Engineer: What surface does this nanobody cover on its target, the flagellar protein FliS from Actinomycetes?

Target: MSADPRARYLHQRVMTATPGQRVVMLYDRLALDLTRADDALADTVSDVYSAGQHVDHAMQIVAELAGSLRHERGGPADNLASIYYYLLGELTAVRGGATARLAGARDIVGTLRDAWSTAVTSTMAPAAAGAWVG

Starting binder: QVQLVESGGGLVQAGGSLRLSCAASGIIVRQVFMAWYRQDPGKQRALVARIYIADITKYDDSVKGRFTISRDNAKNTVHLQMNSLKPEDTAVYYCNADDFPLMAEYWGQGTQVTVSS

Backbone model:
Amino acid sequence: MSADPRARYLHQRVMTATPGQRVVMLYDRLALDLTRADDALADTVSDVYSAGQHVDHAMQIVAELAGSLRHERGGPADNLASIYYYLLGELTAVRGGATARLAGARDIVGTLRDAWSTAVTSTMAPAAAGAWVG
Amino acid sequence: QVQLVESGGGLVQAGGSLRLSCAASGIIVRQVFMAWYRQDPGKQRALVARIYIADITKYDDSVKGRFTISRDNAKNTVHLQMNSLKPEDTAVYYCNADDFPLMAEYWGQGTQVTVSS
């Protein structure tokens, strides 16, 4: 079976982006996963299996973001790691049936995406710190 | 240029209340992690309360149920409501901003809180 053209296009864009642009693109993909999960659950006949697959992919992205952080005790990376671990806990609960928590997870992802998008469009380099390059 | 300006400290009797404010410029308080730290003489600053994005909060155990951190996005300001104050709460309180997209951290000048018995 042919690969999804959208997935191939997104992969190519991620490989050529700056570090900050890659983080925003990962958040865009993460937000899309959670939108698809919400859509699958909102159907007249809720598609829990499809929603679960989308949430699983979202969790992989969050784990990747968390794993990319450089470990500096007490620094900005610790606080960001804390929100990623919180988000993983919420998505795990959604996967286990607590689907009402999906809205909160989407709010977190949206706010993170907005913050990174603002930073990327400013004159400052949002991912120039060592947290993402390693 | 980022600036954090604390206000609302002062002298208060035990059992009383104070409301600390931190007015921010050069950052958007909704898009960063904001916190209040305290510093006792001769000690390192210690976390009192933090507010993350989406109103997720964390408190030191000693202040849970008595202190509330909040954010006014329209005024770009963060507050610490301090109720049921004890003499042990006496310290210099600092506003902190964690600009996590830029991996930068900012501090205010501090405000003295003194709780008399």
């Amino acid at each position: 079976m042919s690969a999804d053209p959208r997935a191939r296009y997104l992969h190519q864009r991620v490989m050529t982006a700056t570090p900050g642009q890659r983080v925003v693109m990962l958040y865009d993909r993460l937000a899309l996963d959670l939108t698809r999960a919400d859509d699958a659950l909102a159907d007249t006949v809720s598609d829990v299996y499809s929603a679960g697959q989308h949430v699983d992919h979202a969790m992989q992205i969050v784990a990747e973001l968390a794993g990319s952080l450089r470990h500096e005790r007490g620094g900005p990376a610790d606080n960001l790691a804390s929100i990623y671990y919180y988000l993983l806990g919420e998505l795990t609960a959604v996967r286990g049936g607590a689907t009402a928590r999906l809205a909160g997870a989407r709010d977190i992802v949206g706010t993170l995406r907005d913050a990174w998008s603002t930073a990327v469009t400013s004159t400052m380099a949002p991912a120039a710190a060592g947290a993402w390059v390693g | 240029q980022v600036q954090l300006v604390e206000s609302g400290g002062g002298l208060v009797q035990a059992g009383g209340s104070l409301r600390l404010s931190c007015a921010a410029s050069g950052i958007i308080v909704r898009q960063v992690f904001m916190a209040w730290y305290r510093q006792d003489p001769g000690k390192q600053r210690a976390l009192v309360a933090r507010i993350y994005i989406a109103d997720i909060t964390k408190y030191d155990d000693s202040v849970k149920g008595r202190f509330t951190i909040s954010r006014d996005n329209a005024k770009n300001t963060v507050h610490l409501q301090m109720n049921s104050l004890k003499p042990e709460d006496t310290a210099v309180y600092y506003c902190n901003a964690d600009d996590f997209p830029l991996m930068a951290e900012y501090w205010g000048q501090g405000t003295q809180v003194t709780v008399s018995s």

Analyst: It covers a mostly helical patch with both hydrophobic and polar side chains. These structures and binding effects are model predictions, so experiments might show something different. Numbering runs sequentially along each chain, without an antibody scheme.

Engineer: The binder's L102, in CDR3, rests against target A119. True or false: L102R makes a weaker binder.

Analyst: False, it is predicted to bind far more strongly, and this candidate becomes the parent sequence, the base for further substitutions. Arginine still rests against A119, so that contact alone doesn't explain the gain.

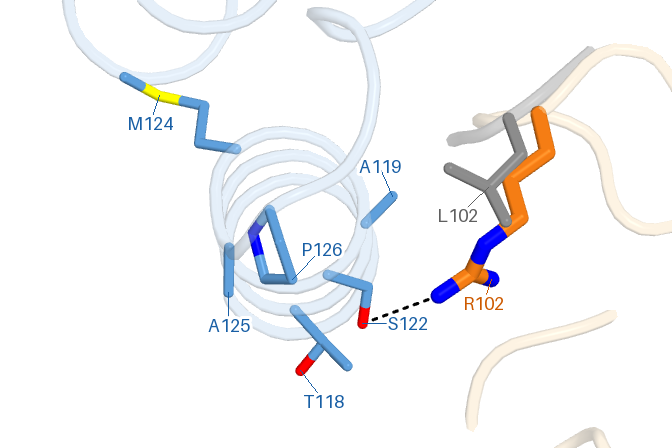
L102R near target A119, S122 and M124, with the old side chain gray, the new one orange and target residues blue. Here and below, any dashes link polar atoms that lie close in one sampled model; the text follows the consensus of the predictions, so the two can differ.

Engineer: In CDR1, R30 only grazes target T111 and D114. Does R30N make a better or a worse binder?

Analyst: A far worse one in the prediction, with no reliable bound arrangement. Asparagine may lose an attraction between the positive arginine and the negative D114.

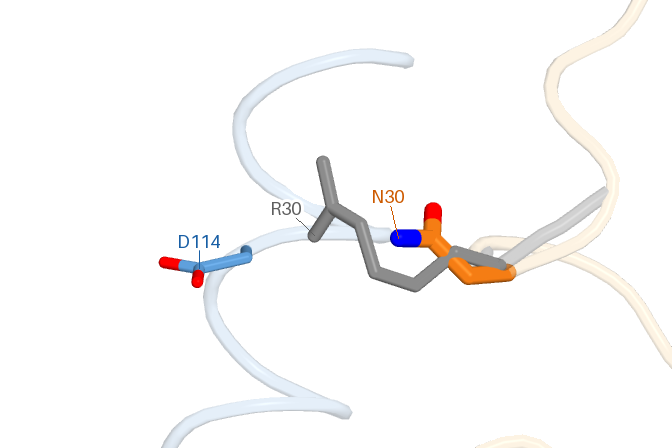
R30N overlaid on the parent's pose, beside target D114.

Engineer: CDR3's F100 contacts target L80, L112, A115 and W116, and its neighbour P101 contacts A115 and W116. I need a binder at least as good as the parent sequence. Does F100L with P101L clear that bar?

Analyst: No, it is predicted to fall far short and cannot be placed with confidence. Losing the aromatic ring or proline's rigidity could be responsible.

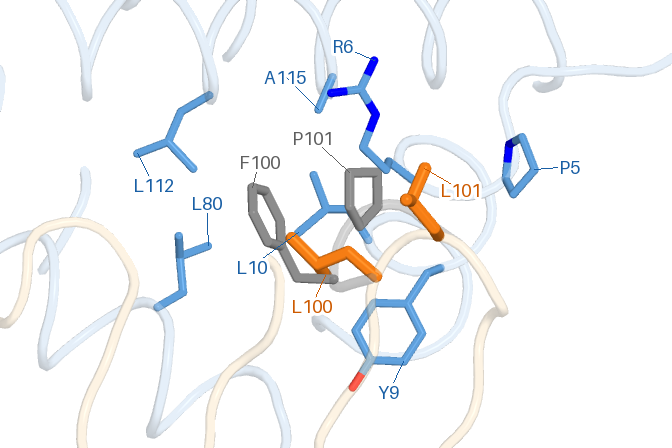
F100L and P101L with target residues including L80, L112 and A115.

Engineer: CDR1's F33 lies against target N79, L80 and I83. True or false: F33V, paired with P101L beside target A115 and W116, weakens binding.

Analyst: True, predicted binding is much weaker, and no convincing complex emerges. Valine may be too short to cover that patch, though either substitution could be at fault.

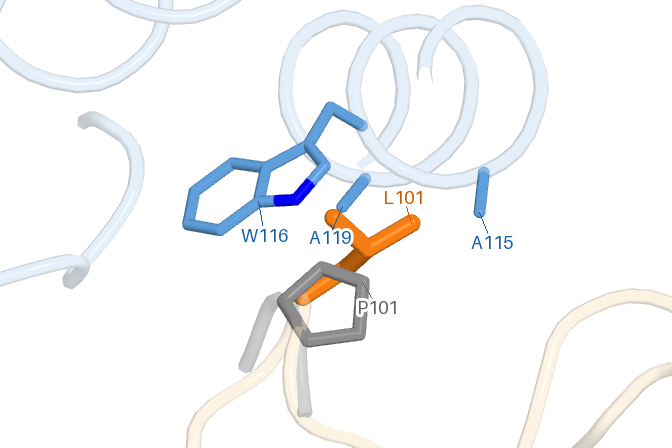
P101L overlaid on the parent's pose, near target A115, W116 and A119.

Engineer: CDR2's Y52 touches target N79 and I83, while CDR3's D98 hydrogen-bonds to N79. Is Y52W with D98N better or worse?

Analyst: Far worse, as modelled, with its placement uncertain. A bulkier ring and a lost charge arrive together around N79, and either might upset the fit.

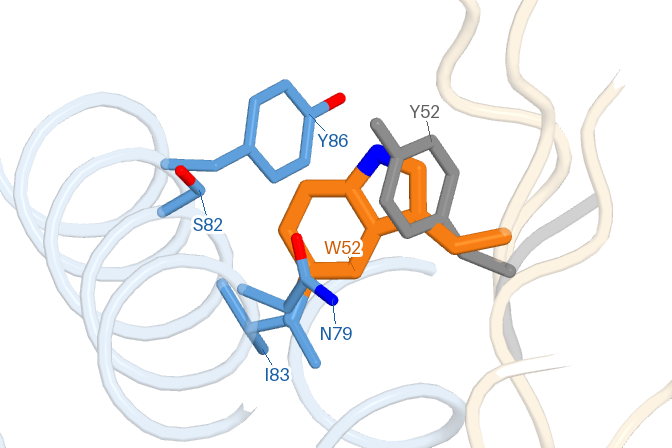
Y52W with target N79, S82, I83 and Y86.

Engineer: CDR2's I56 nestles against target I83, Y86 and I108. Does I56S at least match the parent sequence?

Analyst: No, its expected binding falls far below, with no dependable position on the target. Small, polar serine probably cannot cover this hydrophobic cluster.

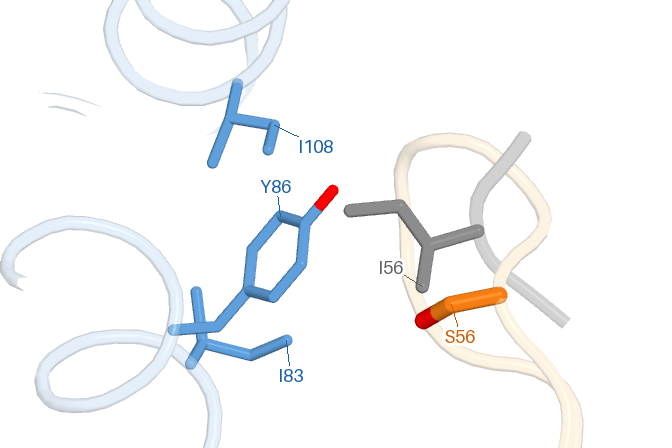
I56S with target I83, Y86 and I108.

Engineer: Back to the binder's F100 and P101, which together cover target L80, L112, A115 and W116. True or false: F100V with P101R makes a weaker binder.

Analyst: True, far weaker by prediction, and without a trustworthy bound structure. Valine offers less hydrophobic surface, and arginine brings charge to a nonpolar spot. Both plausibly hurt.

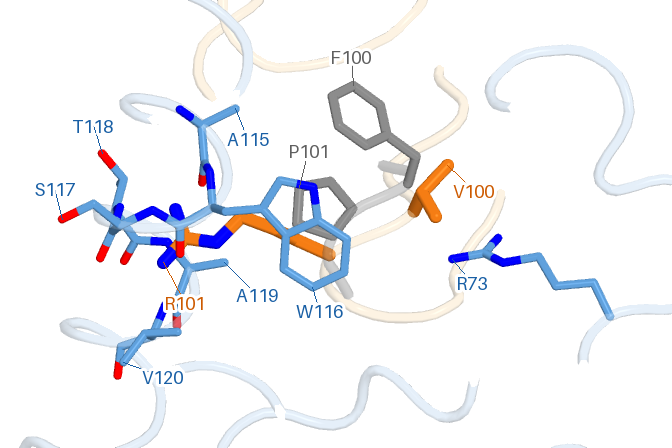
F100V and P101R overlaid on the parent's pose, near target A115, W116 and A119.

Engineer: In CDR3, D98 hydrogen-bonds to target N79, and M103 touches target A131 and W132. Do D98Q and M103E together help or harm?

Analyst: They improve predicted binding, making this the new parent sequence. Q98 keeps the N79 bond and touches target P76, while E103 has no lasting contact. Binder Y52 gains a hydrogen bond to N79, and binder A54 leaves target I108. Better bonding around N79 may explain the gain, but neither substitution can be credited alone.

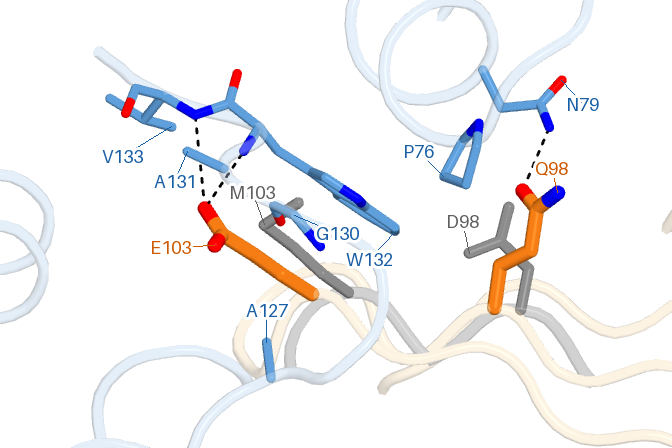
D98Q and M103E with target P76, N79, A131 and W132.

Engineer: The binder's I56 now leans on target Y86. Is I56W at least as good as the parent sequence?

Analyst: No, it is predicted to fall short. Tryptophan reaches target S82, I83 and Y86, while binder R30 and A54 pick up target T111 and I108 respectively. The added contacts don't explain the loss. With serine also unfavorable, this site may prefer a medium-sized hydrophobic residue.

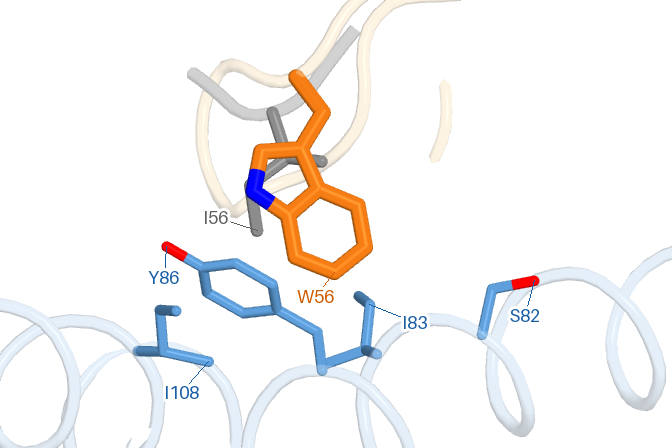
I56W with target S82, I83, Y86 and I108.

Engineer: The binder's R30 skims target T111 and D114, and CDR3's A104 has no consistent contact. True or false: R30S with A104W weakens binding.

Analyst: True, computed binding drops sharply. S30 only brushes T111, and W104 finds no stable partner. Binder Q31 loses its hydrogen bond to target T118, and binder F100 loses target W116. As with R30N, removing the charge near D114 may matter, though tryptophan could contribute.

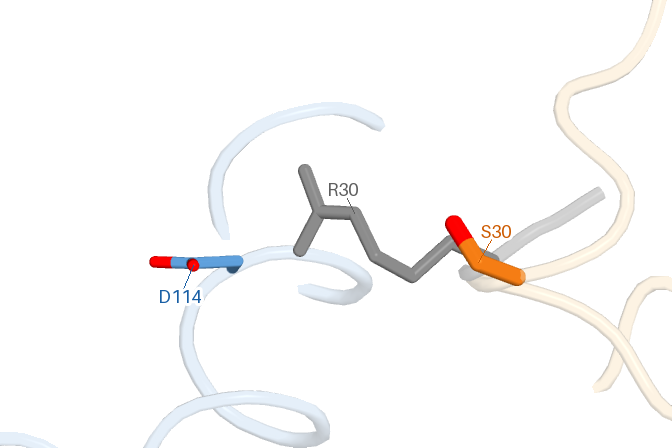
R30S beside target D114.

Engineer: CDR2's I53 meets target I108, T111 and L112, and CDR3's P101 meets target A115 and W116. Is I53V with P101V better or worse?

Analyst: Neither; predicted binding stays comparable, and the parent sequence is kept. V53 loses I108, while V101 adds target A119. Binder A54 gains target D107 and I108, binder Q98 gains target G75, and F100 loses W116. These gains and losses may balance, and proline appears replaceable, at least in this pairing.

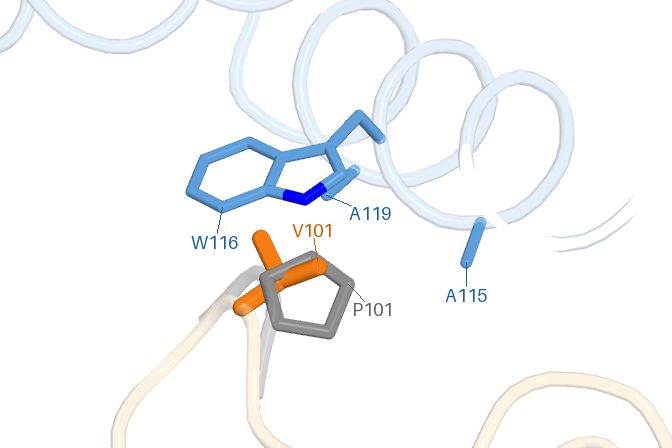
P101V with target A115, W116 and A119.

Engineer: Take F100L alone, replacing the ring against target L80, L112, A115 and W116. Does that candidate hold the parent's level?

Analyst: No, it is modelled as far worse. Leucine keeps L80 and W116 but trades L112 and A115 for target P76 and W132. Binder Q31 loses its bond to target T118, although binder A54 regains target I108. This isolates position 100 and suggests that phenylalanine spans the hydrophobic surface in a way leucine cannot.

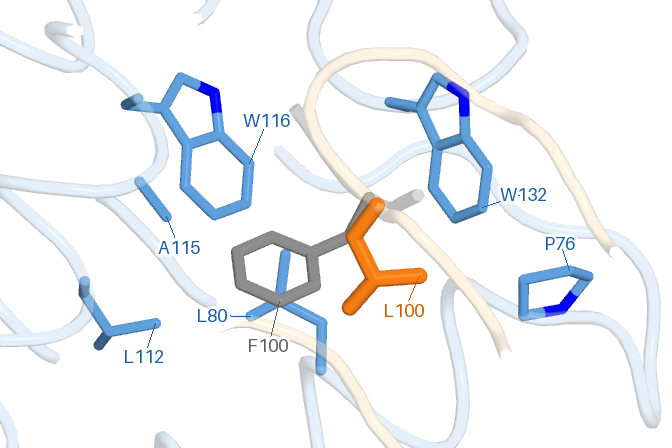
F100L with target P76, L80, L112, A115, W116 and W132.

Engineer: True or false: F100L weakens binding when paired with P101H, replacing the proline against target A115 and W116.

Analyst: True, expected binding is far weaker, with no clear docking position. Histidine offers no rescue, and losing phenylalanine may be explanation enough.

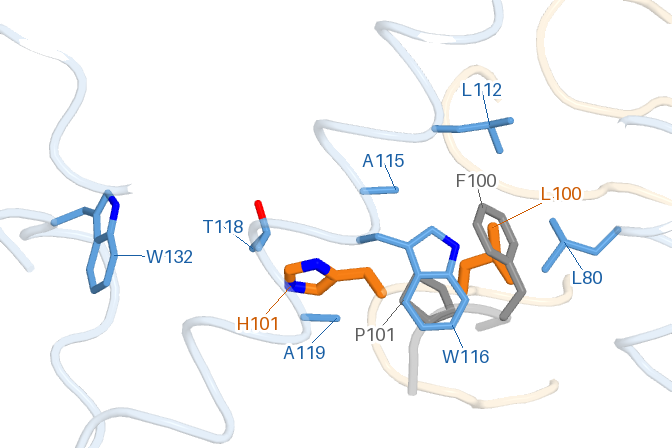
F100L and P101H with target L80, L112, A115 and W116.

Engineer: In CDR1, Q31 touches target D114 and A115 and hydrogen-bonds to T118, while F33 covers target N79, L80 and I83. Does Q31F with F33V make a better or a worse binder?

Analyst: A much worse one by prediction, with no credible complex. Both candidates carrying F33V fare badly, which suggests its ring matters, but each has another substitution too.

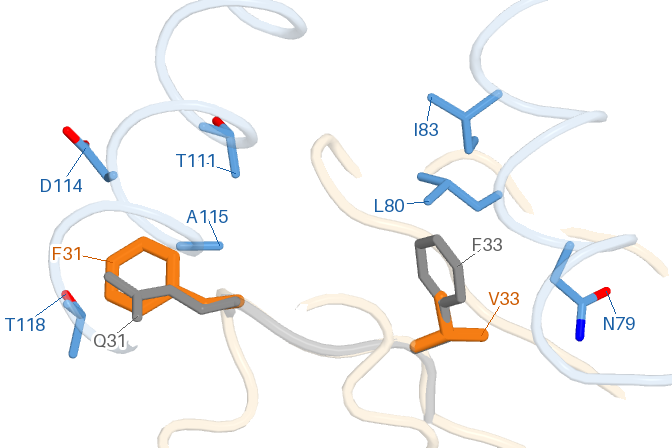
Q31F and F33V overlaid on the parent's pose, near target N79, I83, D114 and T118.

Engineer: Binder Q31 has those same contacts, and CDR3's E103 has no steady partner. Does Q31I with E103F clear the parent's bar?

Analyst: Yes, it is predicted to surpass it and becomes the parent sequence. I31 lies against target D114, A115 and T118 without the hydrogen bond. F103 reaches target L69, P76, A77 and A131, and binder A54 regains target I108. Burying more nonpolar surface probably helps, though either substitution could supply the gain.

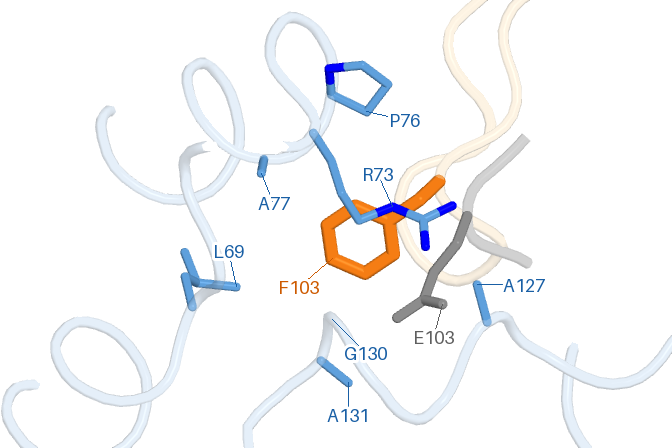
E103F with target L69, P76, A77 and A131.

Engineer: True or false: F103M, replacing that ring against target L69, P76, A77 and A131, makes a weaker binder.

Analyst: False; its predicted binding barely shifts, and the parent sequence stays. Methionine retains P76 and A77, and binder Q98 gains a hydrogen bond to the backbone of target G74. A flexible hydrophobic side chain seems to serve about as well as a ring here.

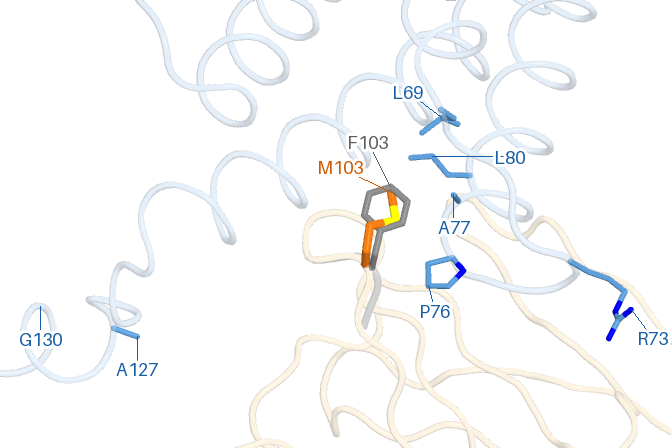
F103M with target L69, P76 and A77.

Engineer: Which design is best overall?

Analyst: The one carrying Q31I, D98Q, L102R and M103F relative to the start, which it far exceeds in predicted binding.

Final binder: QVQLVESGGGLVQAGGSLRLSCAASGIIVRIVFMAWYRQDPGKQRALVARIYIADITKYDDSVKGRFTISRDNAKNTVHLQMNSLKPEDTAVYYCNAQDFPRFAEYWGQGTQVTVSS

In its confidently modelled interface, binder R30 forms a salt bridge with target D114. Binder R102 hydrogen-bonds to target S122 and the backbone of M124, which leucine's side chain cannot do, a possible reason for the gain from L102R.

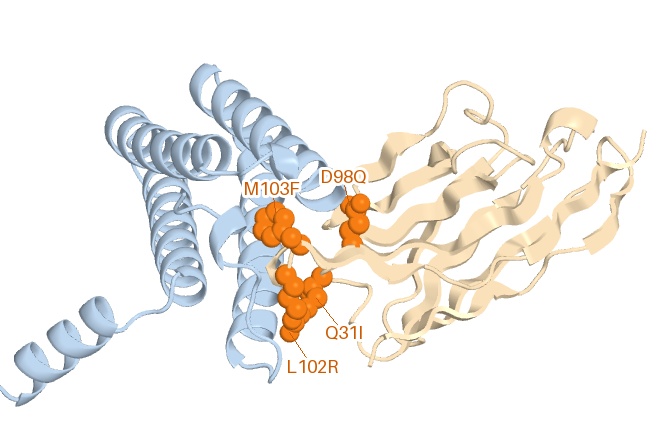
The whole final complex, with the target pale blue, the binder pale orange and side chains that differ from the start as orange spheres.

Engineer: What does this target want from a binder?

Analyst: The predictions favor a hydrophobic core, with binder F100 against target L80, L112, A115 and W116, and a medium-sized side chain like binder I56 against target I83, Y86 and I108. The binder's F33 ring probably belongs there too. Around that core, they favor arginines at binder positions 30 and 102, and hydrogen bonds from Y52 and Q98 to target N79. Isoleucine at binder position 31 does well alongside phenylalanine or methionine at 103, and valines at 53 and 101 are tolerated together.

They argue against shrinking F100, putting serine or tryptophan at 56, and removing the charge at 30. Less certainly, since each comes with another substitution, they also disfavor F33V, Y52W and D98N.